# Mutating a minibinder against prohead protease

The target is a prohead protease from unclassified Eubacteriales.

Target sequence: MNIKQIVNDTLSNDEQLTNLIGQNKIWFIKAPATENPFITFFIYDEYGKLYTDDIEEKTEYKVQVDIWSETDYTEIEERVVEVMENNNFTRASAQDFYEDDSNIYHKVLRYNYIKERGR

Starting binder sequence: MSEDEREKLEIALEILEEFRDTGEYSPLLRTAFFVLSSLGVIEYDEDRKPTREDVEEAIRLAKEYLARN

Backbone model:
Amino acid sequence: MNIKQIVNDTLSNDEQLTNLIGQNKIWFIKAPATENPFITFFIYDEYGKLYTDDIEEKTEYKVQVDIWSETDYTEIEERVVEVMENNNFTRASAQDFYEDDSNIYHKVLRYNYIKERGR
Amino acid sequence: MSEDEREKLEIALEILEEFRDTGEYSPLLRTAFFVLSSLGVIEYDEDRKPTREDVEEAIRLAKEYLARN
């Protein structure tokens, strides 16, 4: 399973998260016209982490998860953090923006994920 | 360029072109710039609000990158 599918399934399969934001609210990079809150994600880096015997054993991915909301997103953020950490994502950073042209809060959560090479 | 890289670039370009064509700010505009930056197409300062000129330049560079690959 590739990293894009892993991230999508991790977020979309969590019932608590989908109860908070609704169905069909998690999208790769671009959301269609949909009501907030919603979540987008993408992978912004990957590199070989560990090699043995001429084989790349592990690949590290850098993943960004974006929470978009006109209102308080505290519960959504807390659930995303829990889901990601319980599924072997390690938090690298977090950052807040307010998009004043669109009047929406934007929470950026960045994670590292180490995937073992399929044997 | 990999298929995954092409997909990201094309989605980012779509976001930028929608802004150029409609004048309507998308909350995803910053994301499009960061995606292009992660591909090495542009340099992006997260602390600076993108201008219309930045969008037009990003579109030009993204299309040149696609044509080259």

All structures and outcomes here are computed predictions, and none has been checked by experiment.

## Round 1: p.Asp47Asn and p.Glu53Lys

The binder's loop residue Asp47 grazes target Gln95, while Glu53, in helix 3, has no steady target contact. Would p.Asp47Asn with p.Glu53Lys make binding worse or better?

Neither, by prediction, so the starting design remains the parent. Neither new residue holds a target contact, which suggests that these charges matter little.

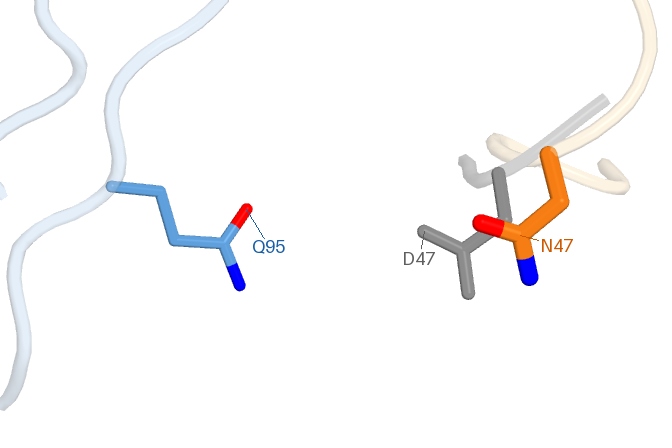
Close-up of p.Asp47Asn, with the old side chain in gray, the new one in orange and target Gln95 in blue. Each close-up shows one of several predicted models, with close polar atoms joined by dashes; the description keeps to bonds found in a majority of the models.

## Round 2: p.Leu28Phe

Leu28, in binder helix 2, rests against target Lys30 and Trp68. If the p.Leu28Phe variant were built, would it beat the parent at binding?

Most likely yes, according to the prediction, and it becomes the parent. Phe28 keeps both partners and adds target Ala31 and Phe38. The larger ring probably fills this partly aromatic patch better, outweighing losses elsewhere that include binder Glu18's salt bridge to target Lys30.

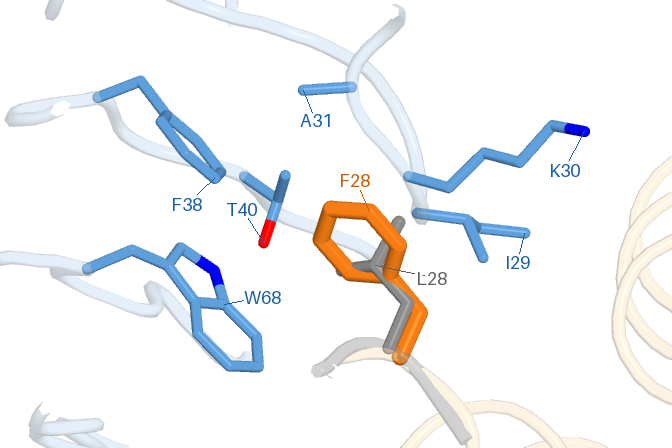
The p.Leu28Phe site with target Ile29, Lys30, Ala31, Phe38, Thr40 and Trp68.

## Round 3: p.Pro27Glu

Pro27, early in binder helix 2, touches target Trp68 and Ser102. Is p.Pro27Glu worth making?

Not for binding: no change is expected, and the parent stays. Glu27 still meets Trp68, and its backbone hydrogen-bonds to Ser102, perhaps an even trade for proline's packing and rigidity.

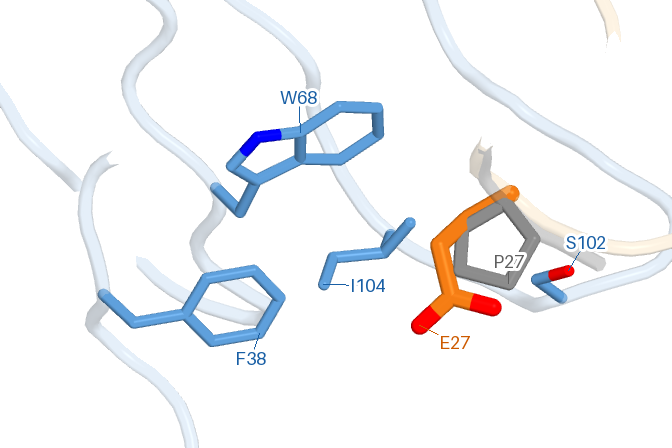
The p.Pro27Glu site with target Phe38, Trp68, Ser102 and Ile104.

## Round 4: p.Asp47Lys

In this parent, binder Asp47 hydrogen-bonds to target Gln95. Would reversing its charge with p.Asp47Lys weaken binding or strengthen it?

Neither is predicted, and the parent is kept. Lys47 only brushes Gln95, so the hydrogen bond seems dispensable.

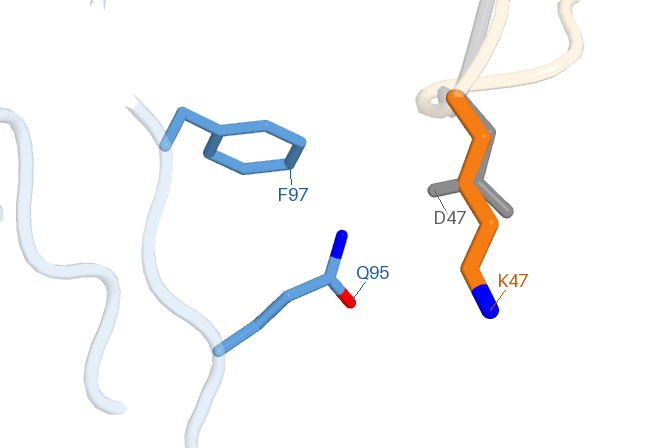
The p.Asp47Lys site with target Gln95 and Phe97.

## Round 5: p.Glu14Gly and p.Phe34Tyr

Glu14, in binder helix 1, forms a salt bridge with target Lys30. Phe34, in helix 2, lies against target Phe42, Tyr44 and Arg110. Would a variant with p.Glu14Gly and p.Phe34Tyr outdo the parent?

Probably not; it is predicted to fall short and is dropped. Gly14 loses the bridge, Tyr34 contacts target Phe42 and Gln64, and binder Arg30 gains target Phe97. The lost charge, glycine's flexibility or the added hydroxyl could each be responsible.

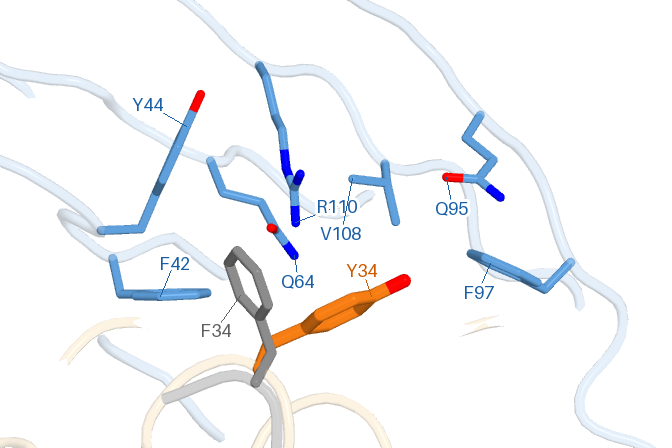
The p.Phe34Tyr site with target residues including Phe42, Tyr44, Gln64 and Arg110.

## Round 6: p.Lys8Gln

Lys8, in binder helix 1, lies along target Phe28 and Ile29 and hydrogen-bonds to the backbone of target Ile43. Is p.Lys8Gln worthwhile?

Probably not; binding is predicted to fall, so Lys8 stays. Gln8 keeps these interactions and adds packing against Ile43, so the contacts do not explain the loss.

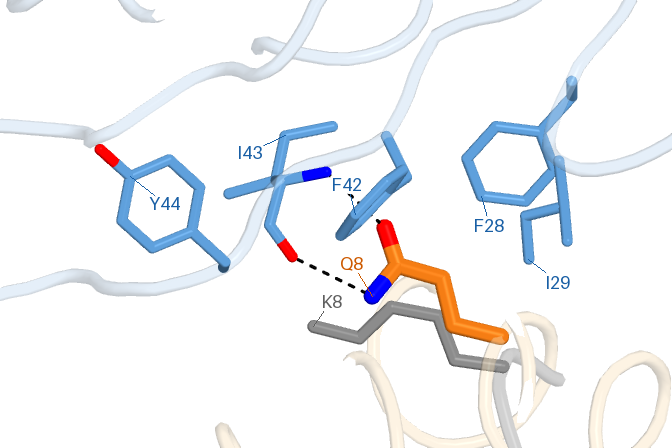
The p.Lys8Gln site with target Phe28, Ile29, Phe42, Ile43 and Tyr44.

## Round 7: p.Pro27Glu and p.Asp47Lys

Binder Pro27 meets target Trp68 and Ser102, and binder Asp47 hydrogen-bonds to target Gln95. Would combining p.Pro27Glu and p.Asp47Lys hurt binding or help it?

Neither: predicted binding is about level, and the parent stands. Glu27 again touches Trp68 and bonds to Ser102 through its backbone, Lys47 skims Gln95, and binder Phe34 picks up target Gln64. Mutations tolerated separately appear tolerated together here.

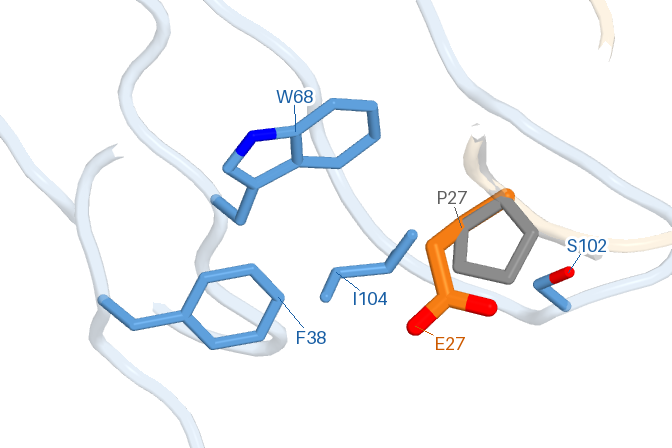
The p.Pro27Glu site with target Phe38, Trp68, Ser102 and Ile104.

## Round 8: p.Leu29Val

Leu29, in binder helix 2, makes no lasting contact with the target. If built, would the p.Leu29Val variant bind better than the parent?

Most likely, yes. The predicted gain makes it the new parent. Val29 has no steady target contact either, but binder Arg30 and Phe34 now both meet target Phe97, while Phe34 leaves target Tyr44 and Arg110. The smaller, branched side chain may act indirectly, by changing how helix 2 sits.

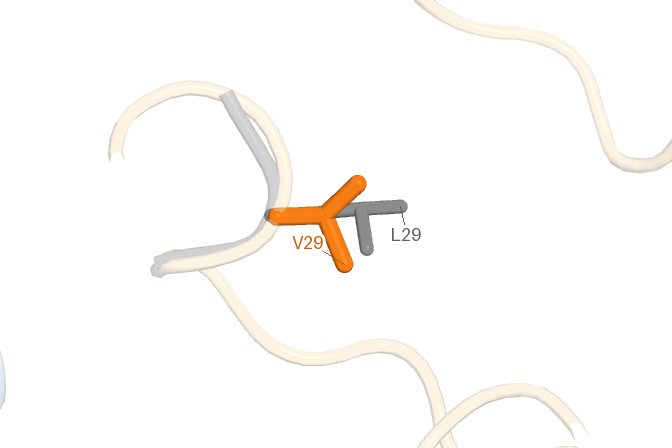
The p.Leu29Val site, with no target residue near enough to be drawn.

## Round 9: p.Phe34Asp

Binder Phe34 now sits against target Phe42 and Phe97. Is p.Phe34Asp worth trying?

Probably not; a steep fall in binding is predicted, and Phe34 is kept. Asp34 retains only Phe42. A short, charged side chain is likely a poor substitute among aromatic rings, where it sheds water without finding a compensating charge.

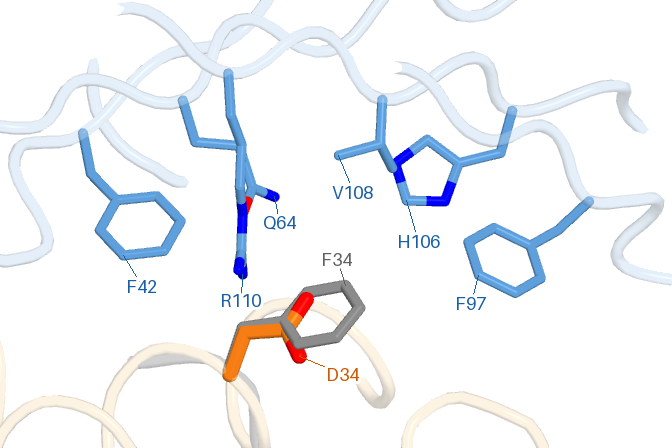
The p.Phe34Asp site with target residues including Phe42, Phe97, Val108 and Arg110.

## Round 10: p.Val35Trp and p.Glu46Ala

Val35, in binder helix 2, nestles against target Ile29 and Phe42, and the binder's loop residue Glu46 pairs with target Arg110. Would p.Val35Trp with p.Glu46Ala make binding worse or better?

Far worse, by prediction, and both are discarded. The binder cannot be placed reliably on the target, so its new contacts are unknown. Tryptophan may be too bulky, the lost salt bridge may matter, or both.

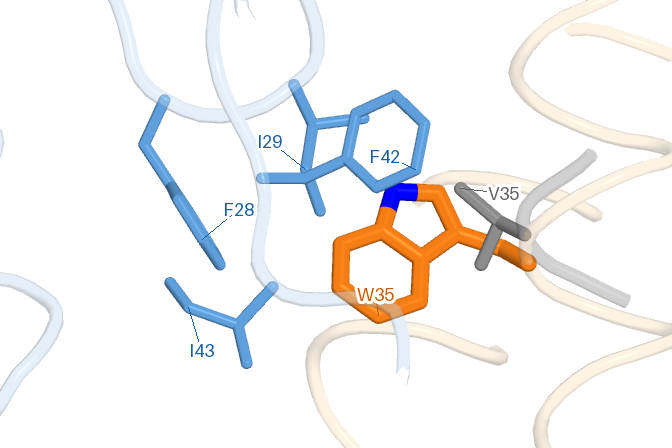
The p.Val35Trp site with target Phe28, Ile29, Phe42 and Ile43.

## Round 11: p.Arg30Gln

Arg30, in binder helix 2, leans on target Phe97 and forms a salt bridge with target Glu99. Would the p.Arg30Gln variant beat the parent?

Probably not; it is predicted to fall far short and is set aside. Gln30 loses Phe97 and scarcely reaches Glu99. Binder Phe34 also loses Phe97, and binder Lys49 loses its salt bridge to target Asp100, suggesting that arginine steadies this whole region.

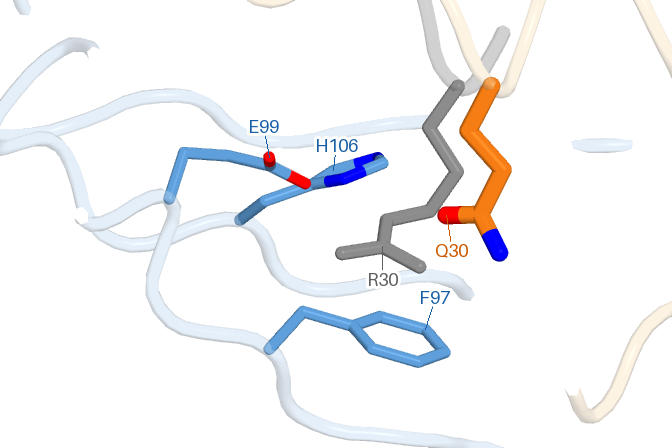
The p.Arg30Gln site with target Phe97, Glu99 and His106.

## Round 12: p.Arg30Ile

Binder Arg30 engages both the ring of target Phe97 and the charge of target Glu99. Is a hydrophobic replacement, p.Arg30Ile, worth it?

Probably not; binding is predicted to drop sharply, so the parent holds. Ile30 misses Phe97 and only grazes Glu99, and binder Lys49 again parts from target Asp100. Hydrophobicity alone apparently cannot replace arginine's reach and charge.

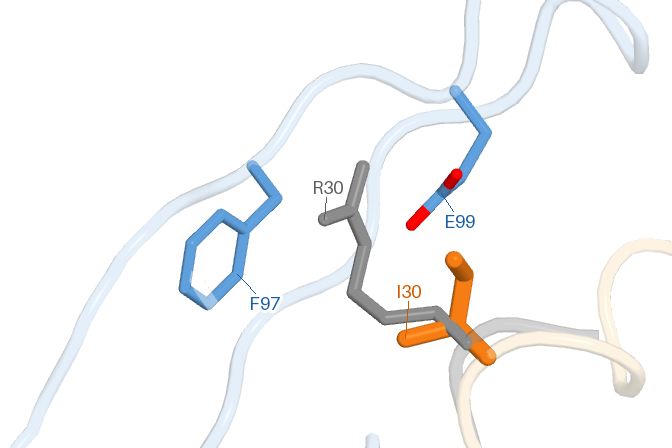
The p.Arg30Ile site with target Phe97 and Glu99.

## Round 13: p.Arg30Thr

The mutation p.Arg30Thr puts a small polar residue where binder Arg30 spans target Phe97 and Glu99. Would binding be worse or better?

Much worse, the prediction says, and Arg30 stays. Thr30 has only a glancing contact with Glu99. Binder Phe34 shifts from target Phe97 to Tyr44 and Arg110, while binder Val35 and Lys49 lose target Ile29 and Asp100, respectively. Every replacement tried is shorter and uncharged, so length and charge may both count.

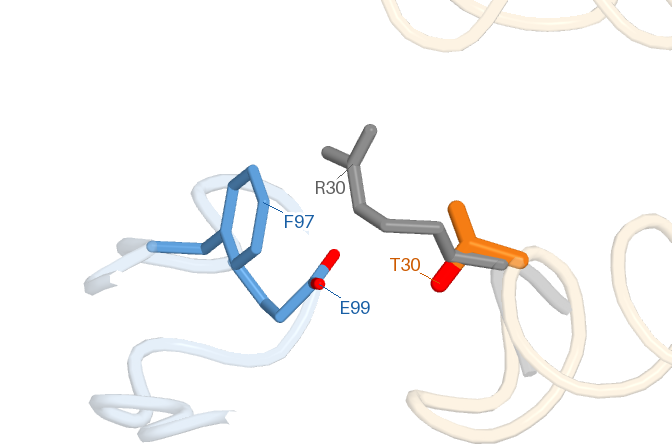
The p.Arg30Thr site with target Phe97 and Glu99.

## Round 14: p.Ile15Tyr

Ile15, in binder helix 1, touches target Lys30. Assuming the p.Ile15Tyr variant were built, would it surpass the parent?

Probably not; its predicted binding is far weaker, and it is not kept. Tyr15 retains Lys30 and hydrogen-bonds to the backbone of target Ile29 and Ala31, but binder Phe28 loses target Lys30 and Ala31. The tyrosine may crowd out packing that is worth more than its new bonds.

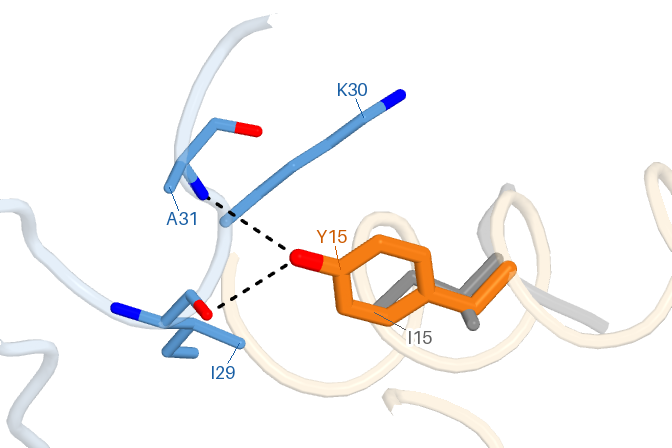
The p.Ile15Tyr site with target Ile29, Lys30 and Ala31.

## Round 15: p.Glu14Ala

Binder Glu14 pairs its negative charge with target Lys30. Is p.Glu14Ala a useful change?

Probably not; weaker binding is expected, and Glu14 remains. Ala14 has no steady target contact. Because alanine suits helices well, the missing salt bridge is the likely cause, and it may have contributed in round 5 too.

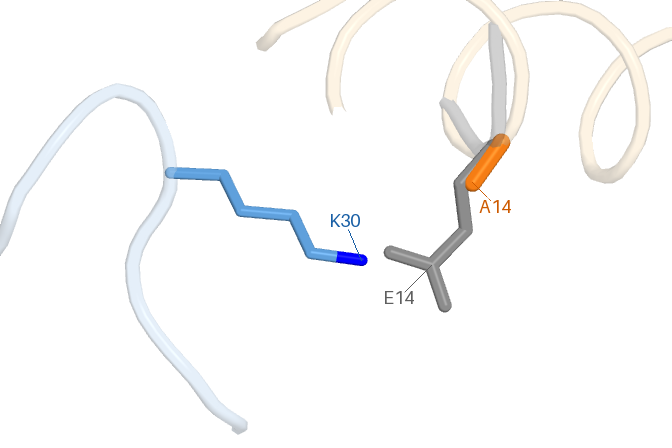
The p.Glu14Ala site with target Lys30.

## Round 16: p.Lys8Arg and p.Tyr25Ile

Binder Lys8 contacts target Phe28, Ile29 and the Ile43 backbone, while the binder's loop residue Tyr25 rests on target Asp101. Would p.Lys8Arg with p.Tyr25Ile lower binding or raise it?

Lower it, by prediction, so the parent is unchanged. Arg8 keeps lysine's contacts and adds packing with Ile43, and Ile25 touches target Asp101 and Ser102. Binder Phe34 trades target Phe97 for Tyr44 and Arg110, and binder Val35 loses target Ile29. Helix 2 may have shifted, but neither mutation can be singled out.

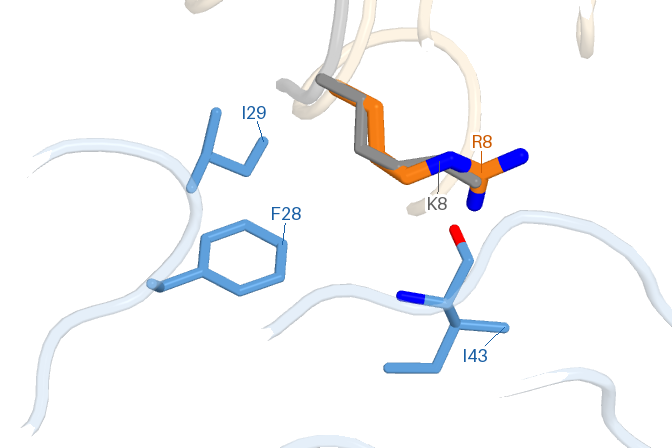
The p.Lys8Arg site with target Phe28, Ile29 and Ile43.

## Round 17: p.Lys8Arg

Alone, p.Lys8Arg preserves the positive charge where binder Lys8 meets target Phe28, Ile29 and Ile43. Would this variant beat the parent?

Probably not; it is predicted to fall short, and lysine is retained. Arg8 touches the same residues and keeps the backbone hydrogen bond, but binder Phe34 loses target Phe42. Since glutamine also fares worse, lysine's slender shape may matter, though the local contacts give no clear reason.

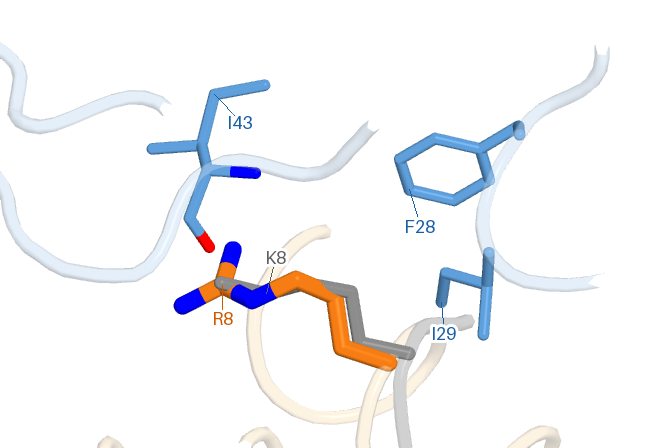
The p.Lys8Arg site with target Phe28, Ile29 and Ile43.

## Round 18: p.Ser26Ala and p.Asp47Lys

Ser26, at the start of binder helix 2, brushes target Ser102, and binder Asp47 now only grazes target Gln95. Are p.Ser26Ala and p.Asp47Lys worth making together?

Probably, yes. A gain in binding is predicted, and both pass into the new parent. Ala26 still just brushes Ser102, Lys47 has no steady target contact, and binder Tyr25 moves from target Asp101 to Lys30. Because p.Asp47Lys makes no difference on an earlier parent, a local adjustment around Ala26 is plausible, but p.Ser26Ala is not tested alone.

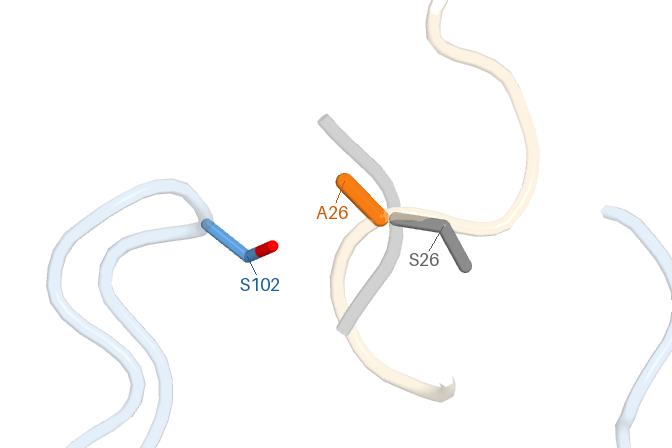
The p.Ser26Ala site with target Ser102.

## Round 19: p.Lys8Gln and p.Pro27Glu

Binder Lys8 still meets target Phe28, Ile29 and Ile43, and binder Pro27 meets target Trp68 and Ser102. Would p.Lys8Gln with p.Pro27Glu make binding worse or better?

Worse, by prediction, and neither is adopted. Gln8 adds packing with target Phe42 and Ile43, Glu27 keeps Trp68 and bonds through its backbone to Ser102, and binder Val35 loses target Ile29. The earlier single mutations point to p.Lys8Gln as the likelier cause.

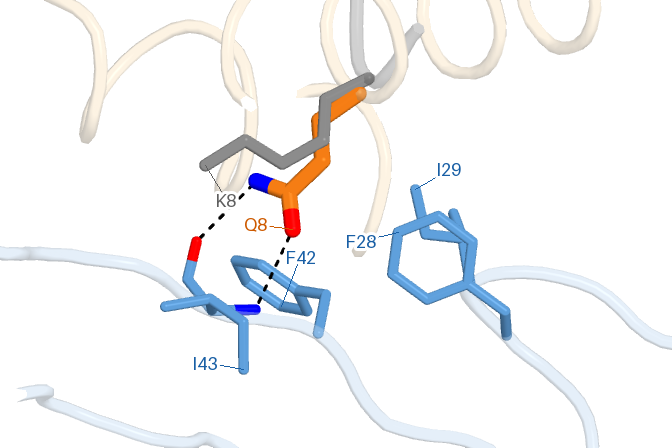
The p.Lys8Gln site with target Phe28, Ile29, Phe42 and Ile43.

## The final design

The best design carries p.Ser26Ala, p.Leu28Phe, p.Leu29Val and p.Asp47Lys. It is predicted to bind far better than the starting design, and its interface is modelled with confidence.

Final binder sequence: MSEDEREKLEIALEILEEFRDTGEYAPFVRTAFFVLSSLGVIEYDEKRKPTREDVEEAIRLAKEYLARN

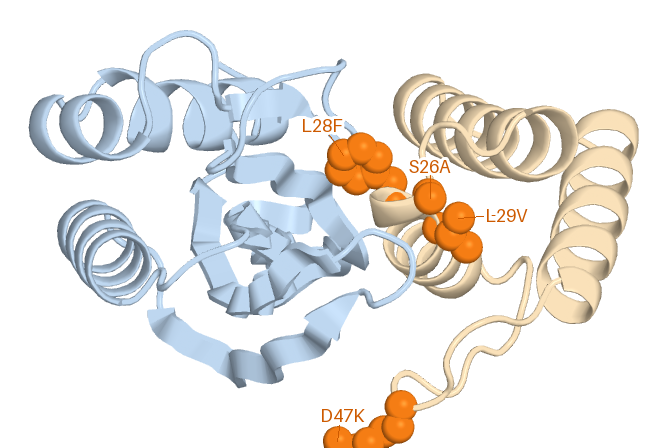
The whole final complex, with the target in pale blue, the binder in pale orange and side chains that differ from the start as orange spheres.

## What this target wants from a binder

On binder helix 2, the predictions favor phenylalanine at 28 against target Phe38 and Trp68, arginine at 30 reaching target Phe97 and Glu99, and phenylalanine at 34 against target Phe42 and Phe97. Valine at 29 seems to help indirectly, as may alanine at 26.

On helix 1, they favor lysine at 8 beside target Phe28 and Ile29, with acidic Glu14 and aliphatic Ile15 engaging target Lys30. Further salt bridges, not tested individually, link binder Glu7 to target Lys4, binder Glu46 to target Arg110, and binder Lys49 to target Asp100 and Asp101. Binder positions 27, 47 and 53 tolerate the replacements tried.

The predictions weigh most heavily against shorter, uncharged residues at binder position 30, aspartate at 34, tyrosine at 15, and tryptophan at 35 combined with alanine at 46. They also disfavor removing the charge at 14 or replacing Lys8 with glutamine or arginine, even though those replacements of Lys8 add contacts.